# Binding the β-sheet edge of a YcnI-like protein

The edge of a β-sheet poses a double chemical problem. Its backbone offers hydrogen bonds only to a partner of matching geometry, while the adjoining face can mix small nonpolar side chains with charged ones that are costly to remove from water. The target here, a YcnI-like domain-containing protein from Burkholderiales, presented such a site to a 92-residue minibinder. All structures and binding effects described here were predicted by computation, and none was measured.

Target sequence: MRHLLSLTAASLVLSTLVTCAQAHVVLSEPKAIAGSYYKATLRVGHGCNGSSTHSLVVQVPAGFQGAKPQPKFGWTVAARKAKLATPYNSHGKTVIDDVVELRWVAVSKEAALPDDQFDEFAFMGRLPDGAGPMWVKILQTCESGQNDWSEIPANGTSTRGLKLPAALLDVQPAPAHEHHH

Starting binder: MAEALRLLPYLLAPGESVEISTPGGRVSATVRRIDDETVTVEVELRDPGSPIRPADEDALLAFVRRFAEDHLADRPDLPPEIRARLREIARQ

Backbone model:
Amino acid sequence: MRHLLSLTAASLVLSTLVTCAQAHVVLSEPKAIAGSYYKATLRVGHGCNGSSTHSLVVQVPAGFQGAKPQPKFGWTVAARKAKLATPYNSHGKTVIDDVVELRWVAVSKEAALPDDQFDEFAFMGRLPDGAGPMWVKILQTCESGQNDWSEIPANGTSTRGLKLPAALLDVQPAPAHEHHH
Amino acid sequence: MAEALRLLPYLLAPGESVEISTPGGRVSATVRRIDDETVTVEVELRDPGSPIRPADEDALLAFVRRFAEDHLADRPDLPPEIRARLREIARQ
């Protein structure tokens, strides 16, 4: 007697429905060391209800120093400087004005980011010496509608249940001997 | 250009500046307070002696348009004629 397994697979469709990662704008590198030079890379995975993204406006979080935006082909980039609420010291100098807002705006409809594609928008600067959560607020404007990624949880850092959370950077304590001014 | 320069003082606080990089160049604008009633806009170009080019004007006006689209609802303090003009520009 030979046992022949005719597995007519019942296709166990193990649908791991990986719901496509929530379309939150997030940092590709969500952790960094206090006082270090850091590249903030915001990942935009969707438009607004299916329409293309034409504009990304970033509020530079308090304590992020000397923000420089990454240029993007087909987009204008603007940096707005303003007086800081909290000046900081850099290389023996008190800095009272700094970049507080960055804007990427598509120069044409053809340069806009389609809803079915993703892209990254980056800026670099120095993190403050203090550890803790740093929240990056983003206004995403599409051909139709907007997503204002500005919600911050009342307690802790969990964005669970928030519809439009700001992007979280977890600034970790530096080792004491690497702490610089 | 006259329109972007006329509108910027309503959008930026005195001492604020914007630097815009476009495919056509770079332009910077700073709002300065002259006195209690007067503000001015300083414009910096890549060459300080050069006239403002159409691309520079377009960049500043595009910034004004986008800024108005984003923030006009939060600015009931603006004079009605300025709000109306910004609303019109934001829709262009």

In the starting model, the binder's first strand ran along the target's edge, with Ser17, Glu19 and Ser21 forming backbone hydrogen bonds to target Lys81, Ala79 and Val77, respectively. Its second helix lay across target Arg103 and Val105. This design served as the initial running best.

## The paired strand and its neighbouring helices

The first mutant, S21V+D70H, was predicted to weaken binding and was discarded. Binder Ser21 had paired with target Val77, while binder Asp70 had formed a salt bridge with target Arg103 and rested against Leu139. The mutant could not be placed reliably. Valine can make the same backbone bonds as serine, so the lost negative charge seemed the likelier cause, although neither replacement was tested alone.

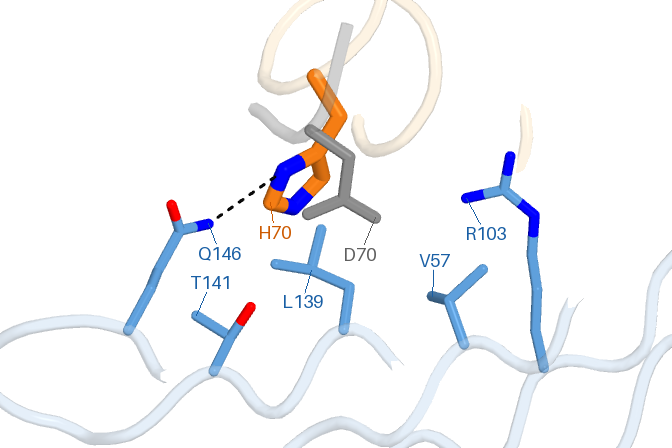
D70H is shown with the old side chain in gray, the new one in orange, and target residues including Arg103 and Leu139 in blue. Throughout, dashed lines are the polar contacts of just the one model drawn; only those that persist from model to model count as bonds in the text.

E16P+I20M also weakened predicted binding, leaving no dependable pose. Binder Glu16 had made a salt bridge with target Arg80 and touched Ala82, and binder Ile20 had lain against target Ala78. Proline lacks both a charge and a backbone amide hydrogen, while methionine favors strands less than isoleucine does. Either could have loosened the edge.

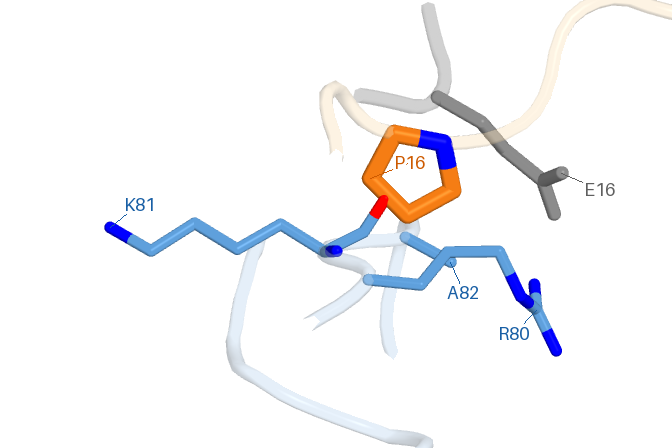
E16P is overlaid on the earlier pose beside target Arg80, Lys81 and Ala82.

With L11P+A68V, binding was expected to be weaker than in the running best. Neither Leu11, in the binder's first helix, nor Ala68, in its second, had touched the target consistently, and the mutant's position was uncertain. Contacts did not explain the result, though proline and valine both suit helices less well and may have disturbed the fold.

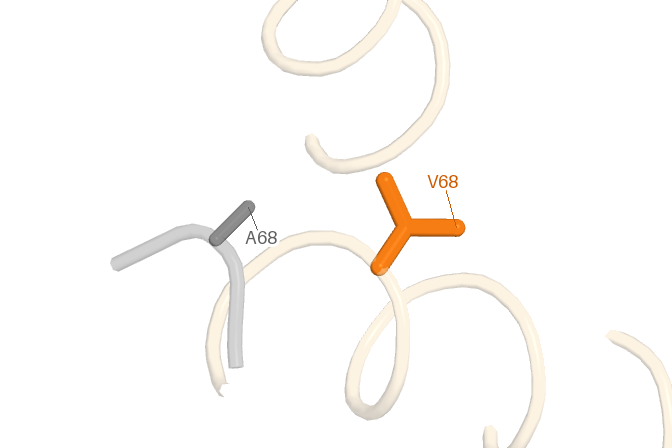
A68V is placed on the earlier pose, with no target residue near enough to draw.

## Side chains along the sheet edge

The conservative pair E16D+S17N was predicted to weaken binding. No clear arrangement succeeded the contacts of binder Glu16 with target Arg80 and of binder Ser17 with target Lys81. Aspartate retained the charge but may have been too short for the salt bridge, and asparagine often prefers turns to strands.

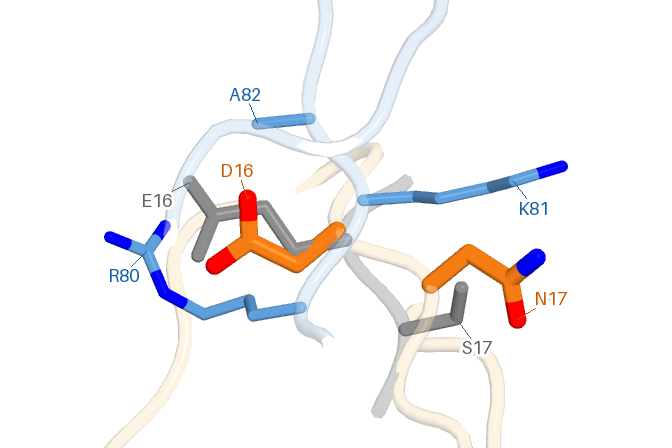
E16D+S17N is superimposed on the earlier pose near target Arg80, Lys81 and Ala82.

Combining E16P+D77E weakened modelled binding as well, and the binder's placement was unresolved. Binder Asp77 lay in a loop without a persistent target contact, and its replacement preserved the charge. Suspicion therefore fell on the proline, which removed the acidic partner of target Arg80.

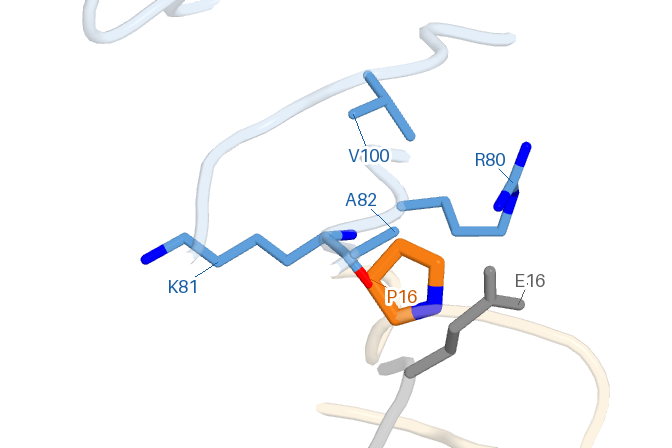
E16P is set on the earlier pose with target Arg80, Lys81, Ala82 and Val100.

For L12K+F67I, the prediction was weaker binding, with no trustworthy complex. Binder Leu12, in a loop, had leaned on target Arg80, and binder Phe67, in the second helix, on target Arg103. Lysine may have repelled the first arginine, while isoleucine lacked the flat ring that could cover the second.

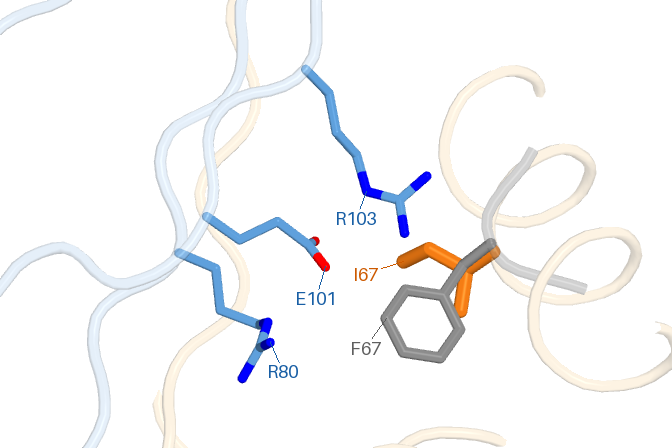
F67I is mapped onto the earlier pose near target Arg80, Glu101 and Arg103.

E16P+V18L was computed to weaken binding. Binder Val18 had only grazed target Ala78, Ala79 and Arg80, and the mutant's pose was too uncertain to show whether leucine reached further. Every mutant containing Pro16 had so far fared poorly, which implicated that replacement without isolating it.

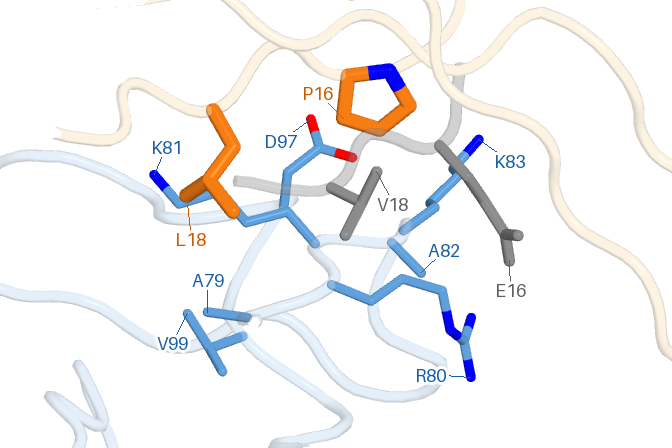
E16P+V18L is overlaid on the earlier pose along target Ala79 to Lys83.

Predicted binding weakened with S17G+I20Y, for which no reliable contacts emerged. Glycine may have made the binder backbone too flexible where Ser17 had bonded to target Lys81. Tyrosine, meanwhile, may have been too bulky for the space that binder Ile20 had filled against target Ala78.

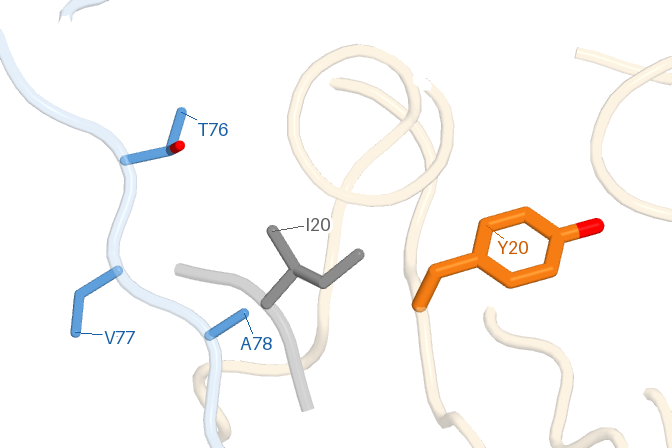
I20Y is placed on the earlier pose opposite target Thr76, Val77 and Ala78.

## The acidic residues of helix and strand

The helix mutant E69V+D70E was predicted to weaken binding, and its docking was doubtful. Binder Glu69 had made no lasting target contact, whereas Asp70 had engaged target Arg103 and Leu139. Keeping an acid at position 70 was not enough here, perhaps because glutamate altered the reach or because valine destabilized the helix.

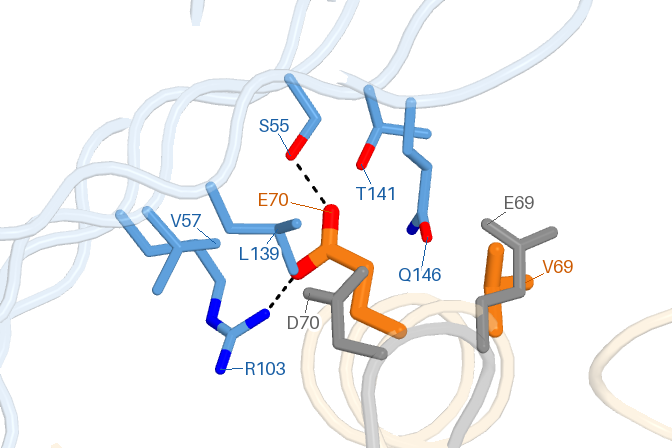
E69V+D70E is shown with target residues including Arg103, Leu139 and Thr141.

S17F+E69D likewise weakened computed binding. Of the original binder residues, only Ser17 had engaged the target steadily, through its backbone bond to Lys81. Phenylalanine could in principle keep that bond, so crowding by the ring or aspartate's poor fit to helices were possible causes. Without a credible pose, neither could be confirmed.

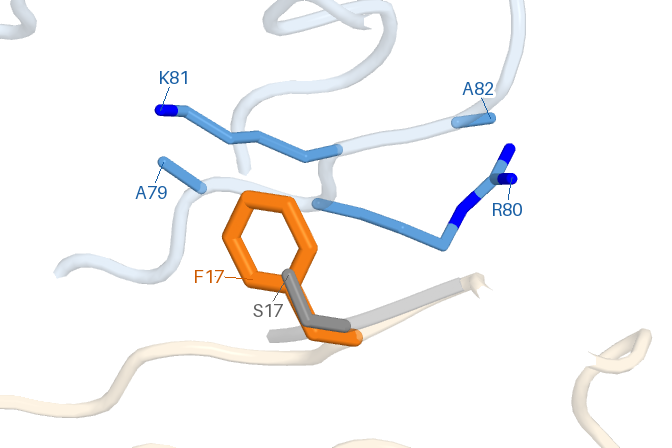
S17F is superimposed on the earlier pose beside target Ala79 to Ala82.

When E16I+E69K was introduced, binding was predicted to weaken, and no settled interface appeared. Isoleucine suits strands but could not replace the salt bridge from binder Glu16 to target Arg80. Both replacements also made the binder less negative, plausibly a disadvantage near the target's arginines.

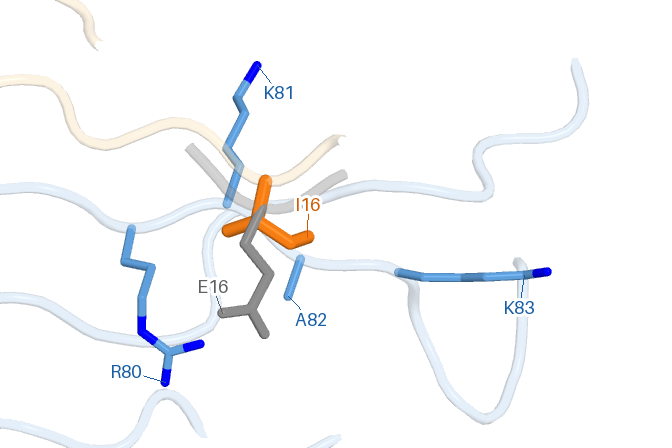
E16I is set on the earlier pose next to target Arg80 to Lys83.

E16K+S17A was expected to weaken binding, so the starting design remained the running best. The mutant gave no convincing pose. Alanine could have preserved the backbone bond from binder position 17 to target Lys81, but lysine put a positive charge beside target Arg80, making repulsion a reasonable inference.

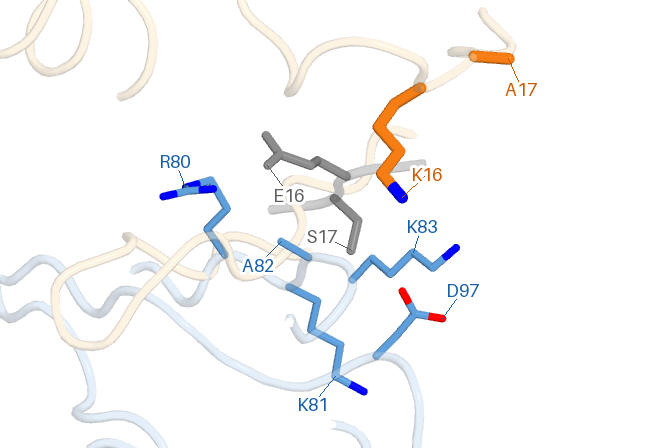
E16K+S17A is mapped onto the earlier pose near target Arg80 to Lys83 and Asp97.

## The strand backbone and the sheet face

E19T+F63E was predicted to strengthen binding greatly and became the running best. Binder Thr19 kept the backbone bond to target Ala79, now with a β-branched side chain well suited to a strand. Where binder Phe63 had rested on target Arg103, Glu63 formed a salt bridge with it, hydrogen-bonded to Thr76, and lay against Thr76 and Val105.

Elsewhere, binder Val18 gained contact with target Arg80, and binder Pro23 with target Gly74 and Trp75. Binder Thr22, Asp70 and His71 lost their respective contacts with target Thr76, Leu139 and Arg103. A better-ordered strand, the new polar contacts, or both could have produced the gain.

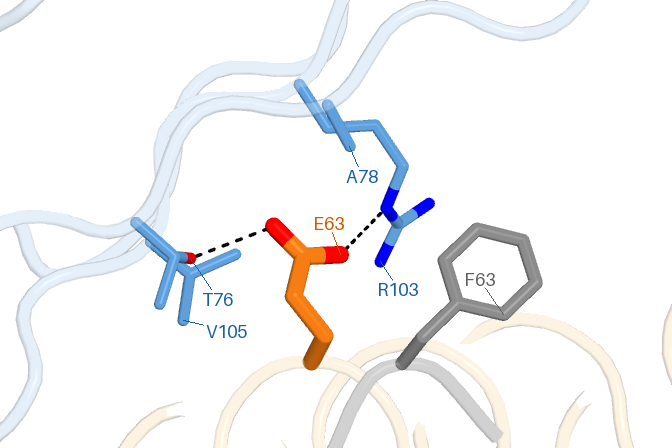
F63E is shown among target Thr76, Ala78, Arg103 and Val105.

On this new background, E16P+S17P weakened predicted binding severely and was not retained. The binder could no longer be positioned with confidence. Its Glu16 had paired with target Arg80 and its Ser17 with the backbone of target Lys81. Consecutive prolines removed the charge and the amide hydrogens, probably disrupting this end of the strand.

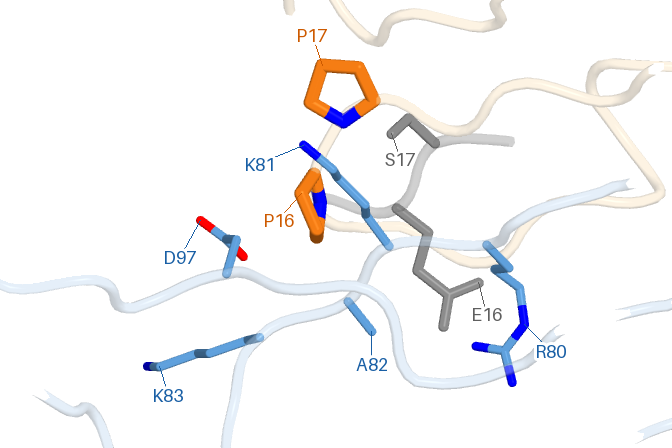
E16P+S17P is overlaid on the earlier pose beside target Arg80 to Lys83 and Asp97.

S50D+E63F was predicted to strengthen binding and was carried forward. Binder position 50, in a loop, had no steady target contact before or after. The restored Phe63 gave up glutamate's polar bonds but covered target Thr76, Ala78, Arg103 and Val105. Binder His71 regained its hydrogen bond to target Arg103, while binder Leu12 and Arg66 lost touch with target Arg80 and Thr141, respectively. Broader packing by the ring may have outweighed the salt bridge, although an indirect effect of Asp50 could not be excluded.

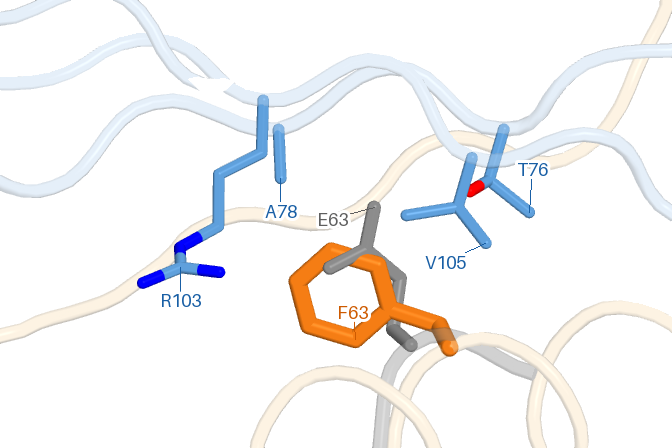
E63F is shown against target Thr76, Ala78, Arg103 and Val105.

## The interface as a whole

This last mutant was the best design overall: MAEALRLLPYLLAPGESVTISTPGGRVSATVRRIDDETVTVEVELRDPGDPIRPADEDALLAFVRRFAEDHLADRPDLPPEIRARLREIARQ

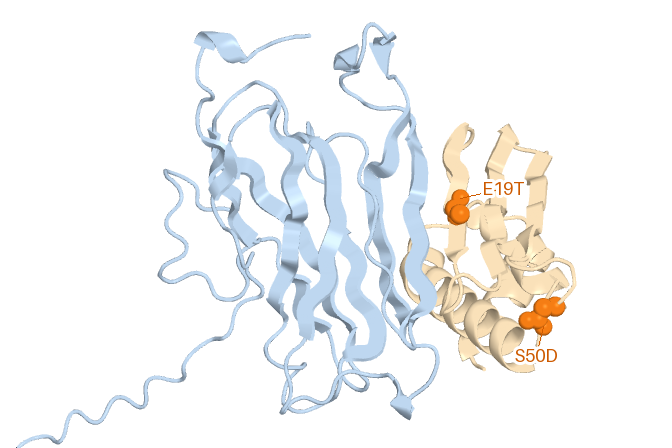
The final complex is shown with the target in pale blue, the binder in pale orange, and side chains differing from the start as orange spheres.

Its interface was confidently modelled, and its predicted binding was far stronger than at the start. Because position 63 had reverted, the net change was only E19T+S50D. Thr19 was common to both improved mutants and was thus the likelier contributor, though it was never tested alone.

The predictions favored a regular binder strand, paired through positions 17, 19 and 21 with target Lys81, Ala79 and Val77. Its preferred form carried glutamate at 16 for target Arg80, serine at 17 and 21, and β-branched residues from 18 to 20, followed by Pro23 against target Gly74, Trp75 and Val107. On the binder helix, they favored an aromatic ring at 63, although glutamate was accommodated, with Arg66 over target Ser55 and Val105, and Phe67, Asp70 and His71 around target Arg103. With the caution that every replacement had a partner, they argued against proline or glycine in the pairing strand, bulky rings at 17 or 20, poor helix formers in the helices, and removing, resizing or reversing the acids that met the target's arginines.